Designing a minibinder against a bacterial diphosphokinase

An exposed strand edge poses a mixed chemical problem: its backbone needs hydrogen-bond partners to replace water, while the nonpolar and charged side chains around it need neighbors of suitable shape and polarity. Such a site, flanked by helices and loops, lay on the target, 2-amino-4-hydroxy-6-hydroxymethyldihydropteridine diphosphokinase from Corynebacterium. All structures here were computed, so every effect on binding is a prediction, not a measurement.

Target sequence: MRAVLSIGSNMAESKQLLYTVFDEFAKETIAHSSIHLTAPWGVTDQADFLNAVLIVEVAEGPYALLRRCQKLEQNAHRVRERRWGPRTLDVDIVQIEGVTSNDPVLLLPHPWAHQRAFVLAPWLEADPTAKLGQESVEKLLNDVIKEA

Starting binder, 71 residues: MDWSFAIIKDKKGNLFGAMLFKGKIISIVLLGDGEETMDADYEVVRKLPNANEFRKEVKKQRKIIAELKKQ

Backbone model:
Amino acid sequence: MRAVLSIGSNMAESKQLLYTVFDEFAKETIAHSSIHLTAPWGVTDQADFLNAVLIVEVAEGPYALLRRCQKLEQNAHRVRERRWGPRTLDVDIVQIEGVTSNDPVLLLPHPWAHQRAFVLAPWLEADPTAKLGQESVEKLLNDVIKEA
Amino acid sequence: MDWSFAIIKDKKGNLFGAMLFKGKIISIVLLGDGEETMDADYEVVRKLPNANEFRKEVKKQRKIIAELKKQ
Repeated sequence: MRAVLSIGSNMAESKQLLYTVFDEFAKETIAHSSIHLTAPWGVTDQADFLNAVLIVEVAEGPYALLRRCQKLEQNAHRVRERRWGPRTLDVDIVQIEGVTSNDPVLLLPHPWAHQRAFVLAPWLEADPTAKLGQESVEKLLNDVIKEA
Repeated sequence: MDWSFAIIKDKKGNLFGAMLFKGKIISIVLLGDGEETMDADYEVVRKLPNANEFRKEVKKQRKIIAELKKQ
């Protein structure tokens, strides 16, 4: 199945945490973005994050993919106890092609991605023709920027 | 569309990748030792026609910067 992952880390020196996700999915990655620092357009609760997007083709189902994403986050959280400041890694499933879910633990498509420039901008770099559901990612990003 | 990809530089001459909308910086990609910030003044060095050319240029610039550090 084809999925879009949004990844983020809240510290600039934490690029290594983002690389753990690239390494995990290296054989399954169809396309990916660069690592971005994105302007605080729209929802700004993630203003100081470094973000990237991966487009992956995986053989497992949605919950098995969720478990892989959660394991990467858990491993990153264990290293956060170092005294040189907090490091966090977010690995979110934005959508899975052909899948809709209202399960609270796995909402698909992601309910807030349509408002998040830090998801939409790297996604547009990775795939200029990307759609979130039926909506063009380019159009959604334009809407977020215009409303700010 | 009003989107573009570019190489930009700060006042110190550090290079970055960028995505622009109507000339405004939306996101920045680190190439070398410069600090990413939205608060700096940047000059556009070169616009790139699409994401593929942008990614190739990012890899090229990172390689150049890495080679200069060995000298």

In the starting model, the binder's third strand paired with the target, with backbone hydrogen bonds from Ile26 to target Ala39 and from Ile28 to target Leu37. Binder Trp3, Met19 and Phe21 reached target helices from the first and second strands, and a binder loop and helix added further contacts. Below, target residues are always labeled as such, and all others belong to the binder. Each mutant was made from the best design so far and compared with it.

Mutant 1. Two loop residues were changed, Lys22 to Asn and Met38 to Phe. Lys22 had no lasting contact with the target, while Met38 lay against target Leu37 and Ala39. Predicted binding was essentially unchanged, and neither change was kept. Asn22 also found no partner, and Phe38 extended the methionine's contacts to target Thr38. The ring probably did much the same job as the flexible chain.

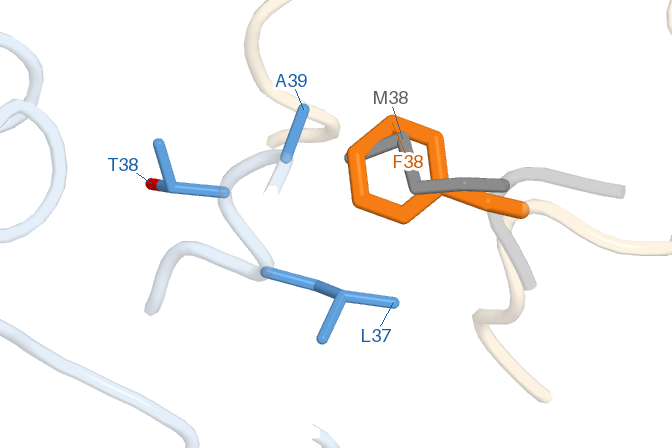
Met38 to Phe beside target Leu37, Thr38 and Ala39, with the old side chain gray, the new one orange and target residues blue. Only one of the repeated predictions is pictured each time, with dashes for its possible hydrogen bonds; the text counts only contacts that most of the models share.

Mutant 2. Ala40, a loop residue that did not engage the target, was changed to Ser. The calculation had no real preference, so alanine stayed. The added hydroxyl formed no persistent contact with the target, which likely explains the indifference.

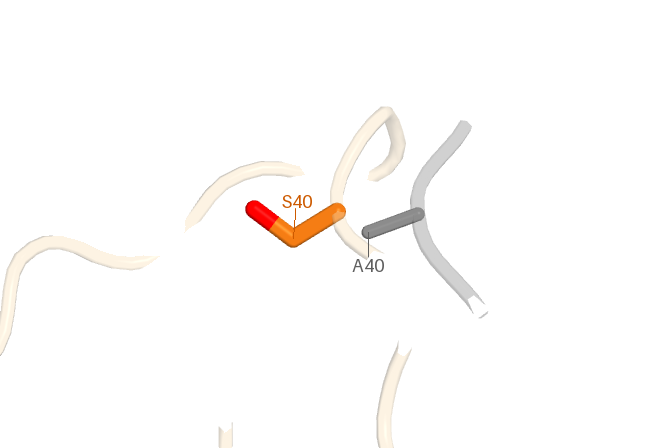
Ala40 to Ser, with no target residue near enough to be drawn.

Mutant 3. Phe5 was changed to Val and Glu36 to Asn. Phe5, in the first strand, had no regular target partner, whereas Glu36, in a loop, formed a salt bridge with target Lys15 and touched target Leu37. The modelled interaction got weaker, and the pair was dropped. Asn36 exchanged those contacts for a hydrogen bond to target Asp48, Val5 stayed off the interface, and Lys24 and Ile26 lost touch with target Trp41. Either the missing charge pair or poorer packing within the binder around the smaller valine could have been responsible.

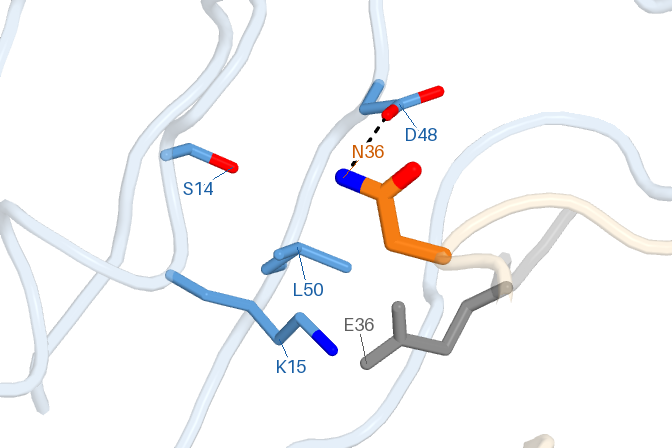
Glu36 to Asn near target Ser14, Lys15, Asp48 and Leu50, with the old binder laid onto the new pose.

Mutant 4. Met38, resting on target Leu37 and Ala39, was changed to Trp. Predicted affinity was about the same, and methionine was retained. The indole additionally reached target Thr38 and Pro40, and Trp3 settled against target Asn142. As with phenylalanine, broader contact brought no clear benefit, suggesting that methionine already supplied what this patch could use.

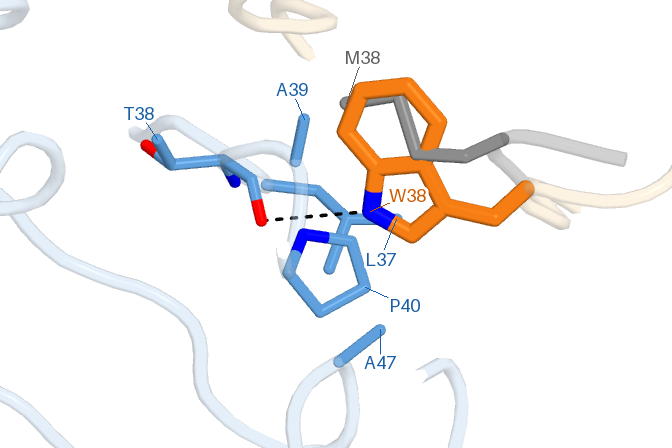
Met38 to Trp with target Leu37, Thr38, Ala39, Pro40 and Ala47.

Mutant 5. Phe21, which met target Asn142 and Ile145 from the second strand, was changed to Tyr. This left predicted binding about level and was not adopted. Tyr21 held on to target Ile145 but not target Asn142, while Ala51 came against target Pro128. Either aromatic ring seemed able to cover the isoleucine.

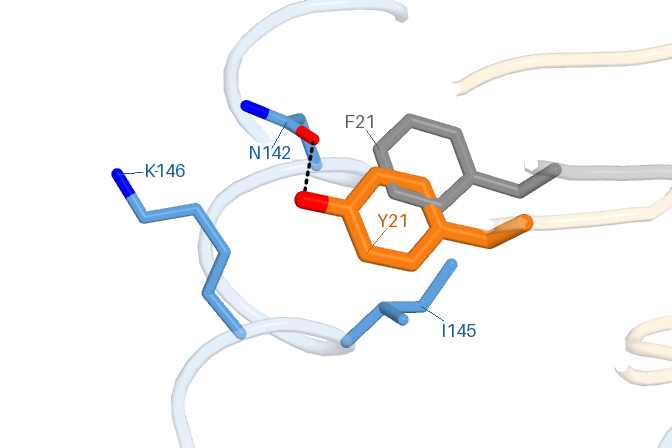
Phe21 to Tyr beside target Asn142, Ile145 and Lys146.

Mutant 6. Glu36 was changed to Pro and its loop neighbor Thr37 to Ser. Glu36 had paired with target Lys15 and leaned on target Leu37, which Thr37 only grazed. The calculation favored this mutant, and it became the best design so far. Pro36 kept the leucine contact and Ser37 remained marginal. Target Lys15 now formed a salt bridge with Asp33 and a hydrogen bond with the backbone of Gly32, and Ser27 gained a hydrogen bond to target Thr38. Proline restricts the backbone and may have set the loop in a shape that offered the lysine new partners, although the two changes were not tested separately.

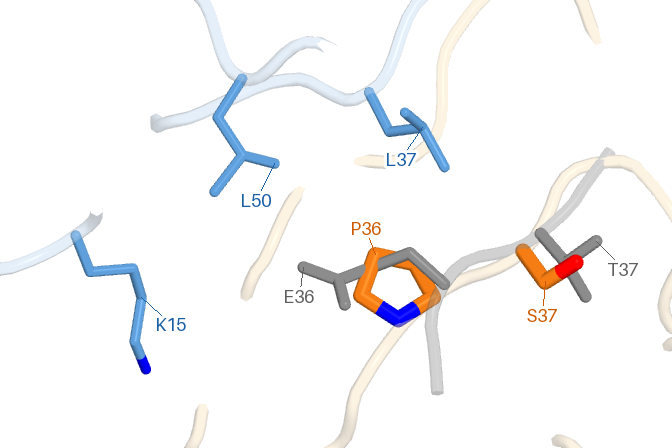
Glu36 to Pro and Thr37 to Ser near target Lys15, Leu37 and Leu50.

Mutant 7. The new Ser37, in glancing contact with target Leu37, was changed to Asn. The modelled interaction was about as strong as before, so serine stayed. Asn37 was equally peripheral, though Glu35 and Pro36 now reached target Met11. The choice between these small polar side chains appeared to matter little.

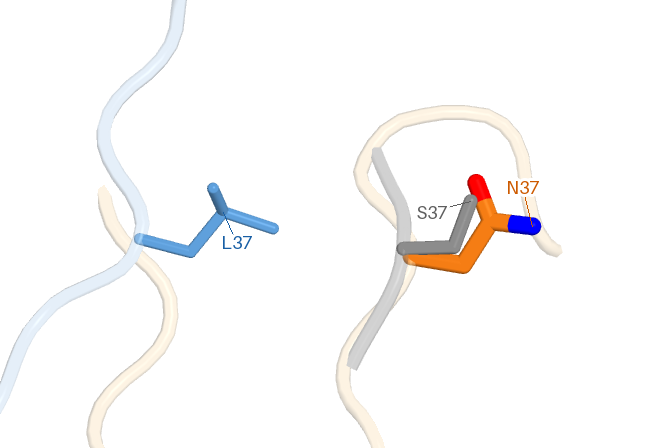
Ser37 to Asn next to target Leu37.

Mutant 8. Asn52, in the binder's helix, just brushed target Pro128 and was changed to Ile. Predicted affinity hardly moved, and the change was set aside. Ile52 sat more fully on that proline, Arg55 hydrogen-bonded to the backbone of target Ala126, and Trp3 pressed against target Asn142, while Lys24 left target Trp41. The gains and the loss may have offset each other.

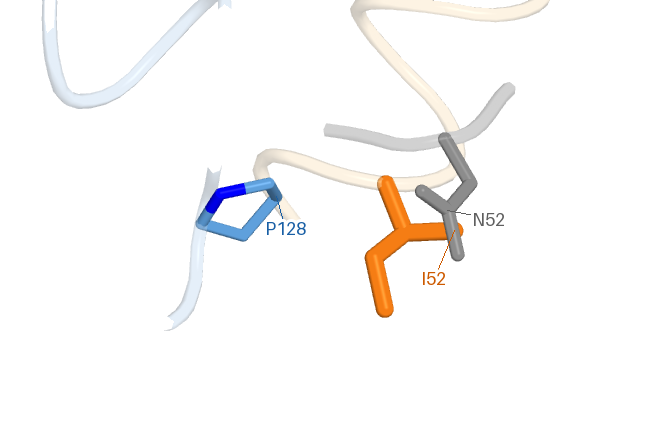
Asn52 to Ile beside target Pro128.

Mutant 9. Trp3 was changed to Tyr and Ser27 to Asn. Trp3 had covered target Glu138, Leu141 and Ile145 and hydrogen-bonded to target Asn142. Ser27, in the pairing strand, had hydrogen-bonded to target His36 and Thr38. Predicted binding was greatly reduced, and both changes were discarded. Tyr3 touched only target Asn142, while Asn27 kept the serine's hydrogen bonds and pressed on target Thr38. Despite some new contacts elsewhere, Met19, Val29 and Phe54 parted from target Leu124, Ser34 and Glu125, respectively. Lost nonpolar burial and crowding along the strand were both plausible causes, and this mutant could not distinguish them.

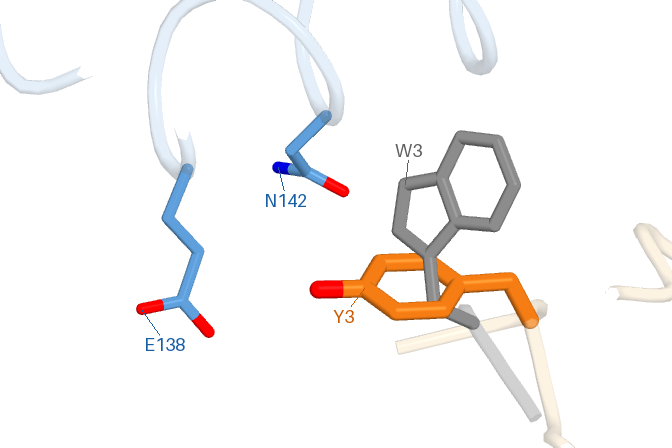
Trp3 to Tyr near target Glu138 and Asn142, with the old binder laid onto the new pose.

Mutant 10. Asn52, at the fringe of target Pro128, was changed to Glu. The calculation rated the two designs alike, and asparagine remained. Glu52 had no stable target partner, and Leu30 lost contact with target Lys15. With amide, nonpolar and acidic side chains all tolerated, position 52 probably contributed little.

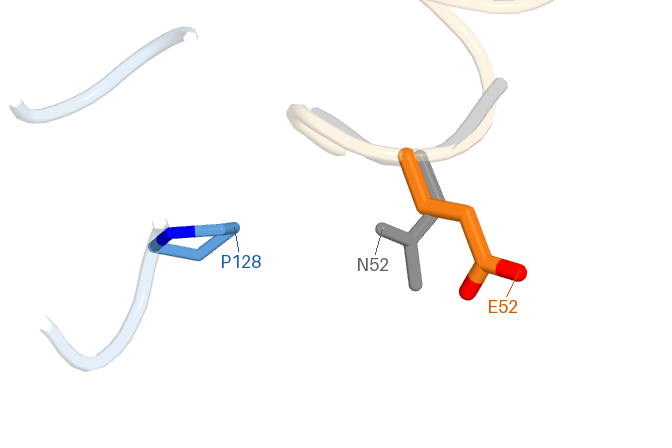
Asn52 to Glu near target Pro128.

Mutant 11. Phe21 was changed to Leu and Ile28 to Ser. Phe21 had lain on target Asn142 and Ile145, and Ile28 had paired through its backbone with target Leu37. Predicted affinity was lower, so neither was carried forward. Leu21 touched target Trp41 and Ile145, and Ser28 preserved the backbone hydrogen bond. The contacts, which included gains elsewhere, did not readily explain the decline. Losing the aromatic ring may have mattered, as may replacing a branched, strand-favoring residue with serine.

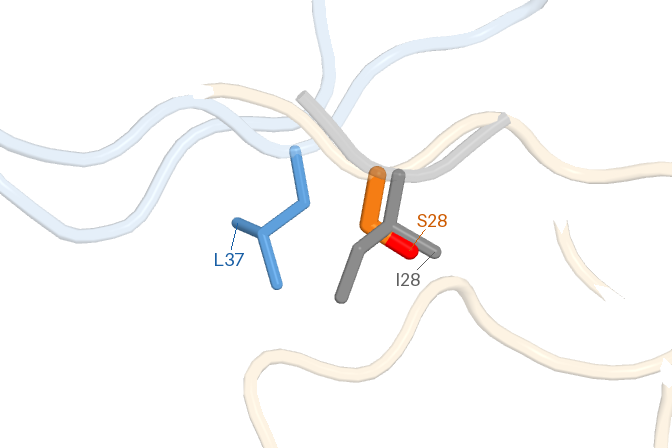
Ile28 to Ser opposite target Leu37.

Mutant 12. Trp3 was changed to Met and Met19 to Ala. The tryptophan had spanned target Glu138, Leu141, Asn142 and Ile145, and the methionine had rested on target Ala121 and Leu124. The pair was predicted to weaken binding and was rejected. Met3 reached only target Leu124, Ala19 scarcely met target His36, and Ser27 lost its hydrogen bond to target Thr38. The smaller side chains likely left the target helices less well covered, though the share of each was unknown.

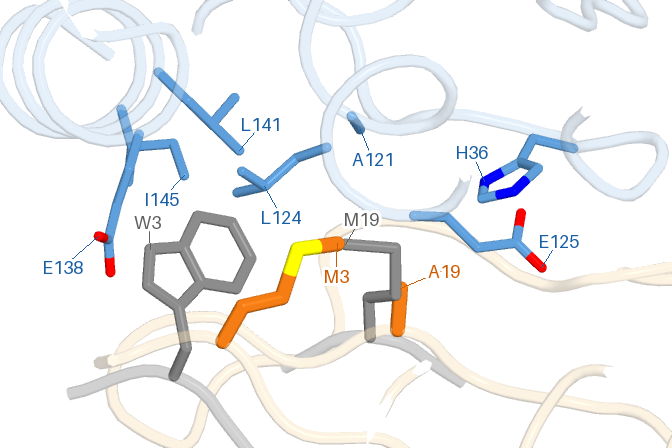
Trp3 to Met and Met19 to Ala among target His36, Ala121, Leu124, Glu138, Leu141 and Ile145.

Mutant 13. Met1, at the binder's amino terminus and without a consistent target contact, was changed to Ser. Predicted binding improved, making this the best design so far. Ser1 hydrogen-bonded to target Glu138, and farther away Glu35 and Pro36 met target Met11. A small hydrogen-bond donor plausibly suited the nearby carboxylate better than a long nonpolar chain did.

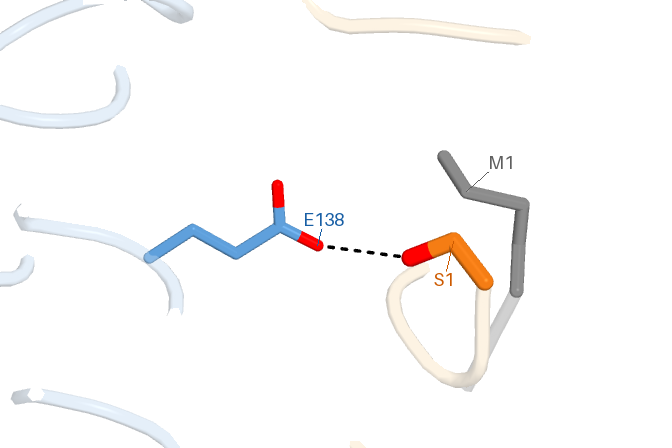
Met1 to Ser beside target Glu138.

Mutant 14. Ser27, hydrogen-bonded to target His36 and Thr38, was changed to Gln. The modelled interaction got much weaker, and serine was kept. Gln27 maintained those bonds and also pushed against target Thr38 and Ala121. Some contacts appeared elsewhere, but Ser1 lost its bond to target Glu138, and Trp3 came away from target Glu138 and Leu141. The longer side chain may have acted as a wedge, shifting the binder off its other supports.

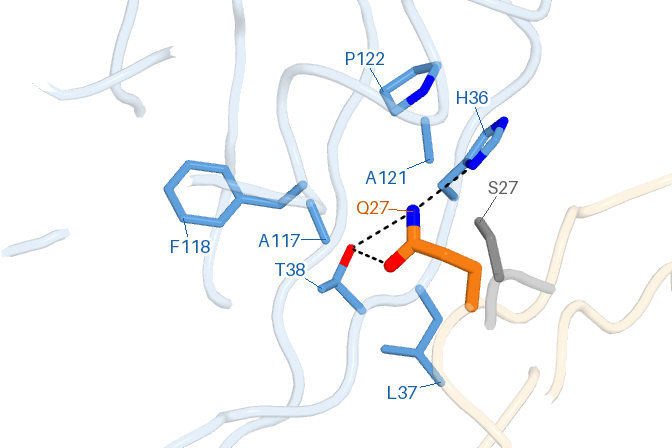
Ser27 to Gln among target His36, Leu37, Thr38, Phe118 and Ala121.

Mutant 15. Ala51, a helix residue lying against target Pro128, was changed to Ser. There was no appreciable shift in predicted affinity, and alanine stayed. Ser51 only skimmed the proline, suggesting that the alanine's small contact had been worth little.

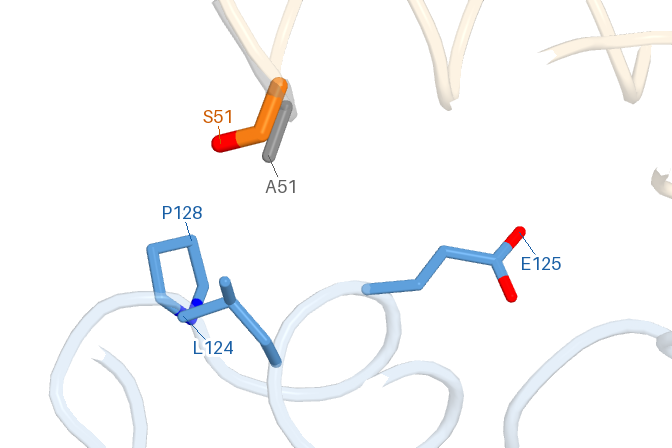
Ala51 to Ser near target Leu124, Glu125 and Pro128.

Mutant 16. Ser27, the partner of target His36 and Thr38, was changed to Asn, this time alone. The calculation strongly disfavored the change, and it was dropped. Asn27 hydrogen-bonded to the same residues but also pressed against them. Ser1 and Trp3 lost target Glu138 and Met19 lost target Leu124, although Arg55 reached target Pro128. Like glutamine, asparagine seemed too bulky for the space. This change could thus have accounted for the large loss in mutant 9, leaving the effect of Tyr3 unresolved.

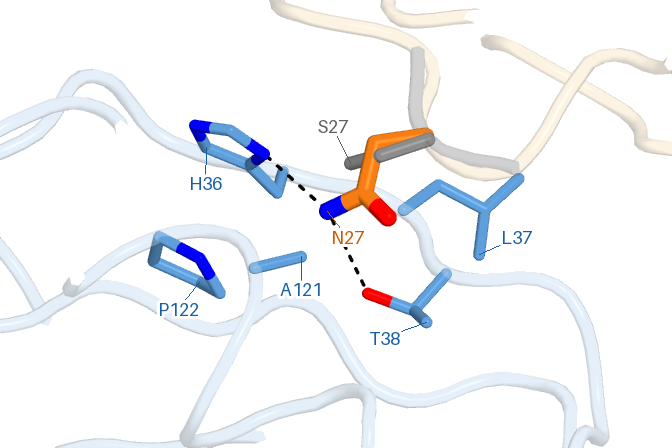
Ser27 to Asn among target His36, Leu37, Thr38, Ala121 and Pro122.

Mutant 17. Phe54, which leaned from the helix onto target Glu125, was changed to His. Predicted binding was reduced, so phenylalanine was retained. His54 made only faint contact with the glutamate, and Ser1, Met19 and Ala51 separated from target Glu138, Leu124 and Pro128, respectively. The larger, less polar ring may have fitted better against the glutamate's methylene groups and helped seat the helix.

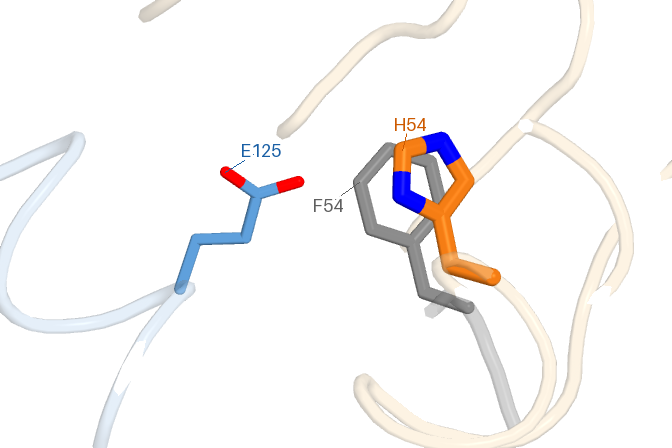
Phe54 to His beside target Glu125.

Mutant 18. Ala51, in contact with target Pro128, was changed to Ile. Predicted affinity was higher, and the change was kept. Ile51 bridged target Leu124 and Pro128, while Arg55 lay against that proline and hydrogen-bonded to the backbone of target Ala126. Ser1 and Trp3 lost target Glu138, and Met19 lost target Ala121. Filling a nonpolar patch that neither alanine nor serine could span apparently outweighed those losses.

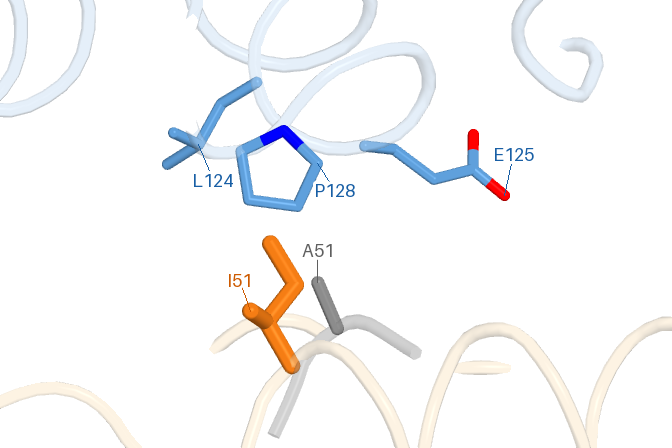
Ala51 to Ile with target Leu124, Glu125 and Pro128.

Mutant 18 was the best design overall, carrying Met1 to Ser, Glu36 to Pro, Thr37 to Ser and Ala51 to Ile. The calculation favored it over the start by a large margin, and its interface was predicted with confidence.

Final binder: SDWSFAIIKDKKGNLFGAMLFKGKIISIVLLGDGEPSMDADYEVVRKLPNINEFRKEVKKQRKIIAELKKQ

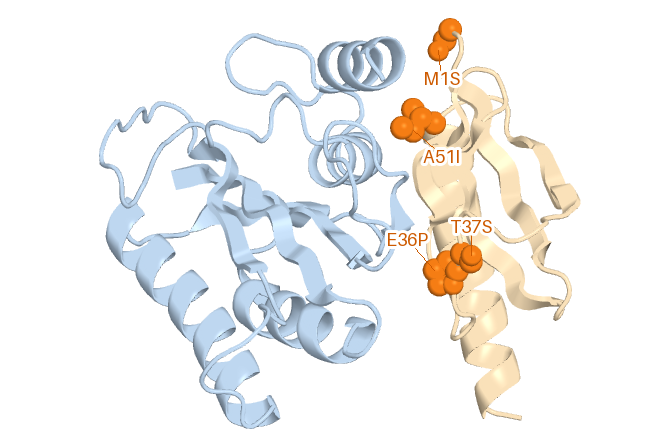
The whole final complex, with the target pale blue, the binder pale orange and side chains that differ from the start shown as orange spheres.

For this target, the predictions favored a binder built on backbone pairing, with Ile26, Ile28 and Leu30 bonded to target Ala39, Leu37 and Ile35. Within that stretch, position 27 called for a small polar side chain, serine, facing target His36 and Thr38. Large nonpolar residues were preferred alongside it: Ile51 over target Leu124 and Pro128, and Phe rather than His at 54, although Phe54 was not among the final contacts. Trp3 covered target Leu141 and Ile145, and Phe or Tyr served at 21. In the loop, the favored arrangement combined Pro36 and Ser37, with Gly32 and Asp33 engaging target Lys15. Serine was preferred to methionine at position 1, even though its hydrogen bond did not persist.

Above all, the predictions argued against the larger amides Asn and Gln at 27. They also disfavored shrinking Trp3 with Met19, or Phe21 with Ile28, and combining Val5 with Asn36, though that evidence applied only to the pairs. Aromatic rings at 38 and isoleucine at 52 added contact without improving predicted binding, so extra bulk was worth adding only where the surface seemed to have a use for it.